A hydrophobic pocket with a polar, partly charged rim sets a binder two tasks: it must fit nonpolar side chains into a confined space, and it must compensate the rim's polar groups for the water they lose. Here the pocket belongs to a SnoaL-like polyketide cyclase from Actinomycetes, and the binder is a nanobody. All structures are computer models, and all binding effects are predicted from them rather than measured.

Target sequence: MIKDVVKRFYDEVLNVGDLDVADEIVGPEFAPRGGSVRGPEALKQTARYLRNAIPDLRFDIEDLIAEGDRVAIRWTLRGTHEGDFFGFPATGRPLEVRACVVFRLEDGKVAEIWPVIDSSSLPRAA

Starting nanobody: QWQLVESGGGLVQAGGSLRLSCTASGFTFSDVFLGWYRQTAGNEREWVALILPSGDTFYADSVKGRFTISRDNAKNTVYLQMNSLKPEDTAVYYCTAVNIAFGVPSEEYWGQGTPVTVSS

Predicted structure:
Amino acid sequence: MIKDVVKRFYDEVLNVGDLDVADEIVGPEFAPRGGSVRGPEALKQTARYLRNAIPDLRFDIEDLIAEGDRVAIRWTLRGTHEGDFFGFPATGRPLEVRACVVFRLEDGKVAEIWPVIDSSSLPRAA
Amino acid sequence: QWQLVESGGGLVQAGGSLRLSCTASGFTFSDVFLGWYRQTAGNEREWVALILPSGDTFYADSVKGRFTISRDNAKNTVYLQMNSLKPEDTAVYYCTAVNIAFGVPSEEYWGQGTPVTVSS
């Protein structure tokens, strides 16, 4: 089911760090909007970037709704802000970043996403 | 293919103004966090300003009230208007873009930098 693909995206690839799962769940032509890297490597690169910035990261799934070929997820990203993140330098403080993301799946794999970040939940600079 | 190119730097007297521009090629700004950093010789780069896809802006305390970041997504360009410039604003200014994948950052892009010198 397409909800399970999105759950594995967060729980297995991002939370656990099992990068090989990206090869199973991300389509070969997937490219984040404006991104240079395509396919599963885009997710792997994201996982590496996030772990470097937030070594103890945890995505908590708040809502997960599917219809047709779309999945909407609402999550909270938690951890300690130890590296550059969204262009904010490390604060050493706990993070609690919230977002909504719509996924489009094709042939059971992630093909496209539309993220919306709650800007009020971003770390304070300075 | 994916490049950021800064322009608008130069020599200016204290109290003066400059407008920096940074144009992207090879990618689209619509879901990209855009920012400016600056660096003096021998020091770590220092964050200056950030603008979100929503249009929300954030500034370092040292530049609040003097600098304004803005974006023109149709032109793939981010601007930094620098007013009331001080000698301590002298630095190489870099524009940055943070691409959002999956609702989180996935890629950072950096320009080559544009030098700004503020003389007293």

Numbering runs sequentially along each chain, without an antibody scheme. The nanobody's CDR3 loop reaches into the pocket with F102, V104 and P105, while CDR1, CDR2 and the framework meet the surrounding loops. Each variant is made from the best design so far, the incumbent, and compared with it.

With F58T+G103M, predicted binding goes sharply down. In the incumbent, F58 of CDR2 rests against target F88, and G103 of CDR3 grazes target W75, F86 and their neighbors. The variant cannot be placed reliably, so its contacts are unknown. Methionine may crowd the pocket, or threonine may cover F88 poorly.

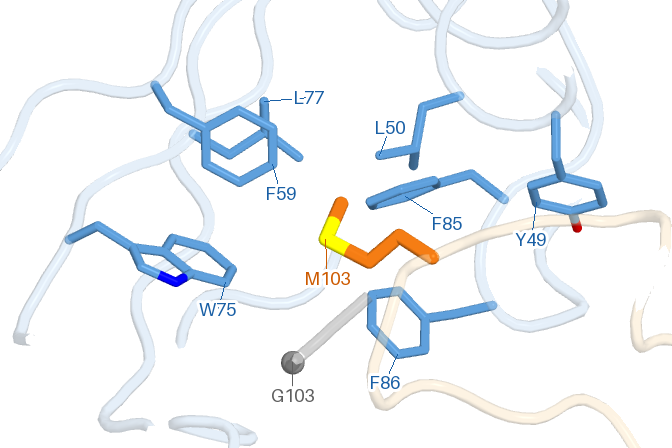
G103M laid onto the incumbent's pose, with the old residue gray, the new one orange, and target residues including W75, F85 and F86 blue. Each close-up shows one of several predicted models, with close polar atoms joined by dashes; the discussion ignores those that don't recur across predictions.

Consider S106A+E107G, which is predicted to worsen binding. In CDR3, S106 touches target T46, while E107 lies against target Q45 and hydrogen-bonds to target S36. Removing both polar groups plausibly loosens the hold on the rim, though the variant yields no dependable pose to confirm it.

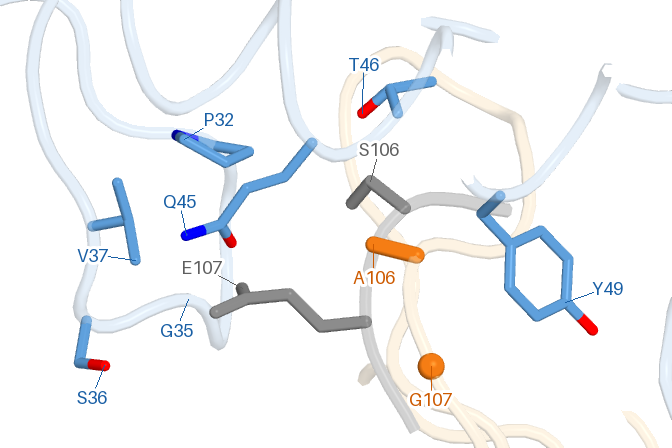
S106A+E107G with target S36, Q45 and T46.

For G103L+E107Q, we expect weaker binding than the incumbent's. The new contacts are uncertain, but glutamine could in principle still hydrogen-bond to target S36. Suspicion therefore falls on bulk at binder position 103, where the loop may need glycine's small size or backbone freedom, although neither mutation is isolated.

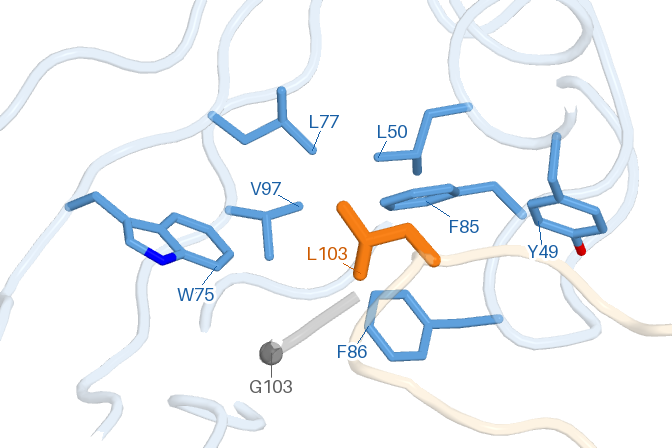
G103L laid onto the incumbent's pose, among target L50, W75, L77 and F86.

In predicted binding, N99Q+F102V is impaired. In the incumbent's CDR3, N99 hydrogen-bonds to the backbone of target R33, and F102 nestles among target residues including F9, F30, L43 and I113. A longer amide might misplace the bond, and valine fills less space, but without a trustworthy pose the cause stays open.

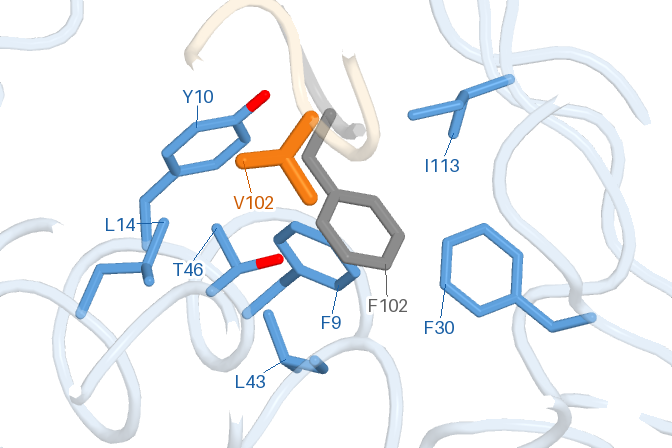
F102V with target F9, F30, L43 and I113.

With F58I+I100L, computed binding goes down. Binder F58 originally meets target F88, and I100 of CDR3 meets target F86 and P115; where their replacements settle is unclear. Both positions remain hydrophobic, which suggests that shape matters at one or both.

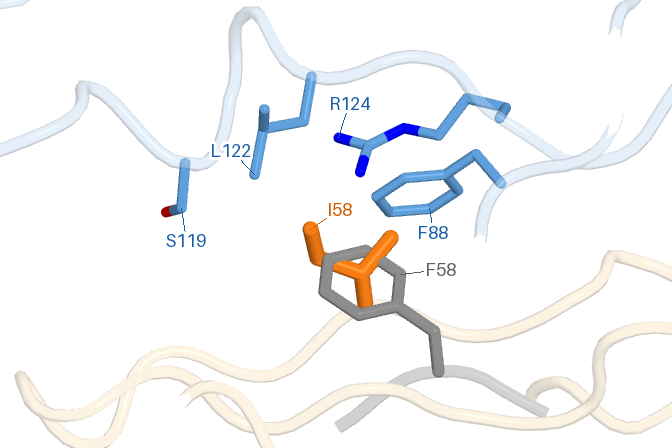
F58I with target F88, L122 and R124.

Consider V104L, which improves predicted binding and becomes the incumbent. Leucine touches the same target residues as valine: T46, L50, F59 and W75. Its extra carbon probably fills this largely nonpolar recess more snugly. Elsewhere, binder F58 gains contact with target R124, while binder L52 leaves target S119 and L122.

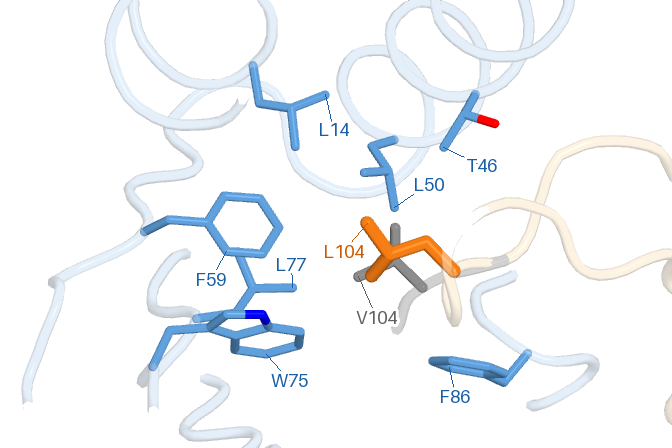
V104L with target T46, L50, F59 and W75.

For P105W+E108R, we expect far weaker binding than the incumbent's. In CDR3, P105 fits among target Y49, L50, F85 and F86, whereas tryptophan retains only Y49, and the pose shifts. Nearby, binder E108 sits close to the like-charged target D84, and arginine turns that encounter into a salt bridge. The likely reading is that losing proline's compact, rigid fit outweighs the better charge pairing.

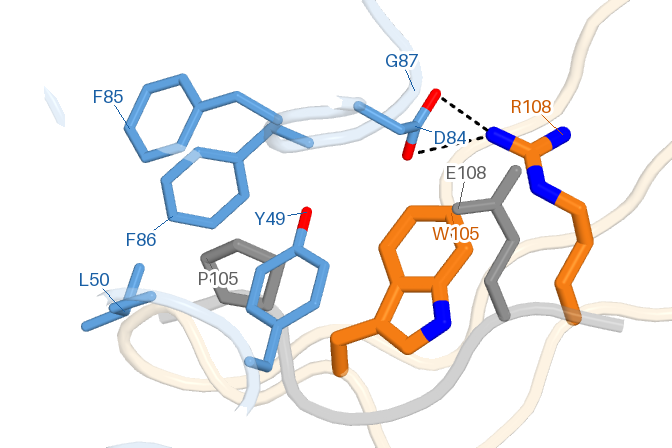
P105W+E108R with target Y49, D84, F85 and F86.

In modelled binding, N99E is improved, and it is carried forward. The incumbent's N99 now only brushes the target loop from R33 to G35. Glutamate lies against target G35 and hydrogen-bonds to both the backbone and side chain of target S36. Its reach and accepting oxygens appear to suit this loop, even though binder E107 loses its hold on target Q45.

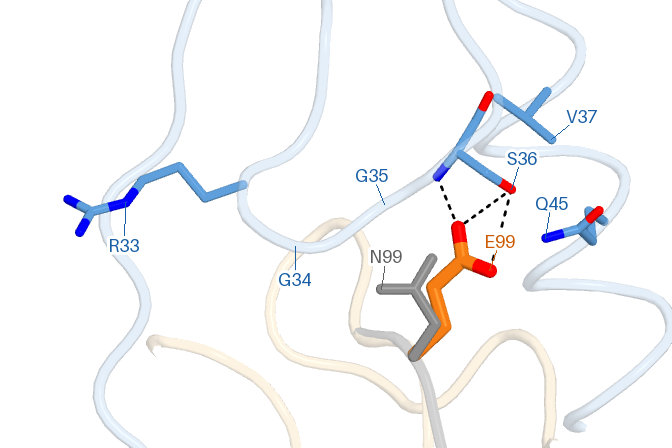
N99E with target R33, G34, G35 and S36.

With F33Y+F102V, predicted binding stays about level, so the incumbent stands. In CDR1, tyrosine keeps phenylalanine's contact with target F86 but loses target L122. Binder V102 retains most of the ring's partners, exchanging target A42 for T46. A smaller hydrophobic residue thus seems tolerable at 102 in this background, unless tyrosine masks a cost.

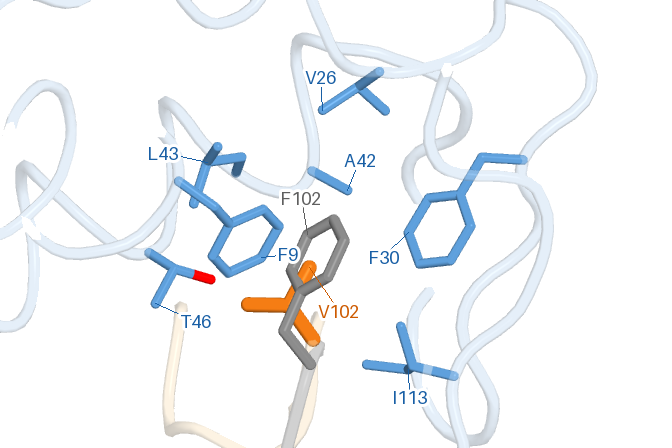
F102V with target F9, F30, A42, L43, T46 and I113.

Consider F33M, which worsens computed binding. Methionine still touches target F86 but not L122, and binder V98 also loses contact with F86. A flexible chain may support this patch less well than a rigid ring does.

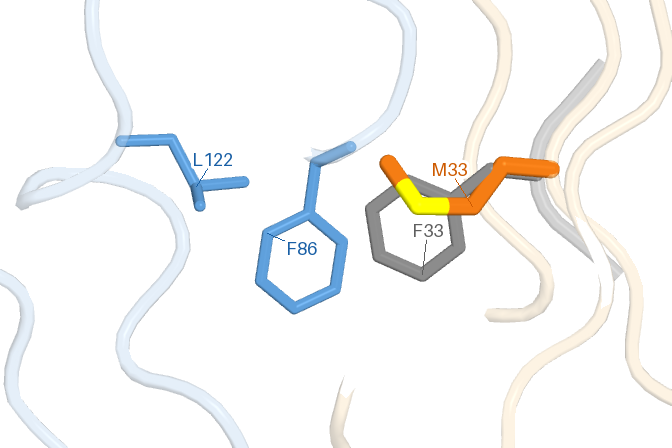
F33M with target F86 and L122.

For S106N, we expect binding roughly on par with the incumbent's, and serine stays. Where serine simply touches target T46, asparagine makes hydrogen bonds involving target Q45 and T46. Such bonds replace bonds to water, which may explain why they bring no clear gain.

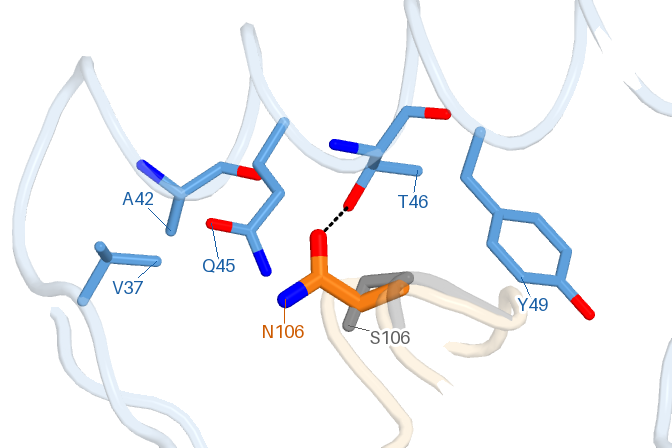
S106N with target Q45, T46 and Y49.

In predicted binding, D31N+L104T is severely impaired, and no reliable pose emerges. D31N removes the CDR1 charge that pairs with target R33. L104T puts a shorter, polar side chain where leucine meets target L50, F59 and W75. Poor filling of that recess would fit the V104L result, but the lost salt bridge may contribute too.

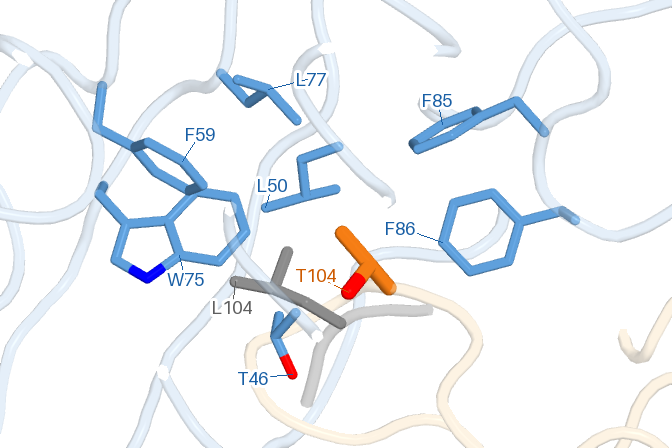
L104T with target T46, L50, F59 and W75.

With F33Y+E108K, predicted binding goes up, and both mutations enter the incumbent. Binder Y33 again keeps target F86 and loses L122. Lysine replaces the repulsion between binder E108 and target D84 with a salt bridge, this time with binder P105 intact. Charge reversal is the more persuasive explanation, though it is not tested alone.

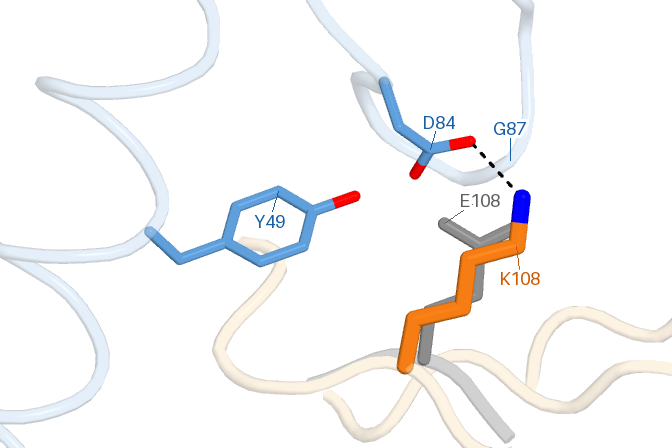
E108K with target Y49, D84 and G87.

Consider Y33V+F58H, which improves modelled binding and becomes the incumbent. Binder V33 preserves contact with target F86, and binder H58 keeps a flat ring against target F88 while giving up R124. Framework W2 also leaves target G35 and S36. No new contacts appear, so the contacts do not explain the gain.

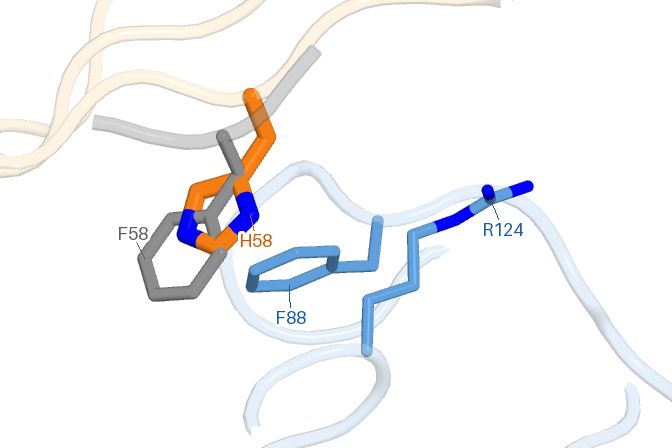
F58H with target F88 and R124.

For D31R+P105V, we expect much weaker binding than the incumbent's. Binder D31 lies against target R33, so arginine would bring like charges together. Valine removes proline's backbone constraint beside target Y49, L50, F85 and F86. Either could be costly, but the variant's pose is too uncertain to separate them.

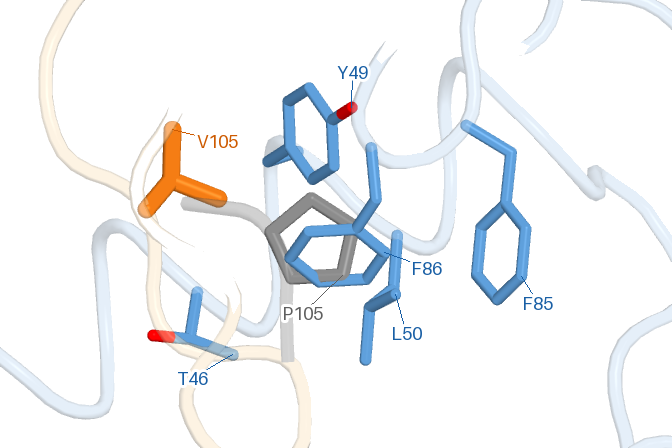
P105V with target Y49, L50, F85 and F86.

The best design overall carries F33V+F58H+N99E+V104L+E108K. Its interface is modelled with confidence, and its predicted binding is far better than the starting nanobody's.

Final sequence: QWQLVESGGGLVQAGGSLRLSCTASGFTFSDVVLGWYRQTAGNEREWVALILPSGDTHYADSVKGRFTISRDNAKNTVYLQMNSLKPEDTAVYYCTAVEIAFGLPSEKYWGQGTPVTVSS

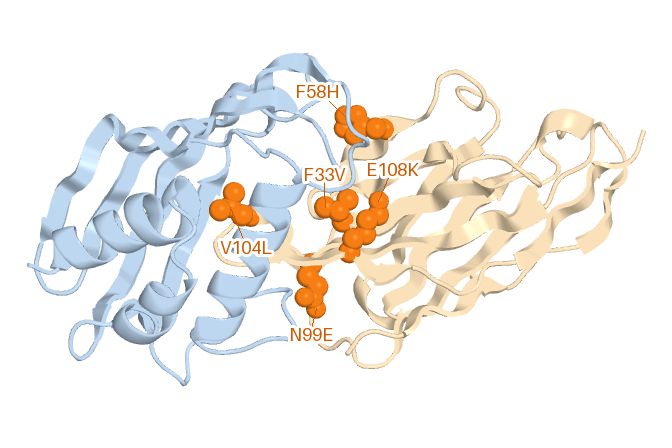
The final complex, with the target pale blue, the binder pale orange and the side chains that differ from the start as orange spheres.

Against this target, the predictions favor a CDR3 with a closely fitted hydrophobic tip. Binder position 104 prefers leucine to valine against target L50, F59 and W75. Position 102 holds phenylalanine against target F9, F30 and I113, with valine apparently tolerable. G103 and P105 are best retained, since every variant replacing them fares worse, albeit always alongside another mutation.

At the rim, the predictions favor glutamate at binder position 99 to hydrogen-bond with target S36, and probably lysine at 108 opposite target D84 and aspartate at 31 beside target R33. Valine at binder position 33 and histidine at 58 together suit target F86 and F88. They disfavor methionine at 33 and, less certainly, a small polar residue at 104, a nonaromatic residue at 58, stripping the polar groups from 106 and 107, and placing like charges face to face.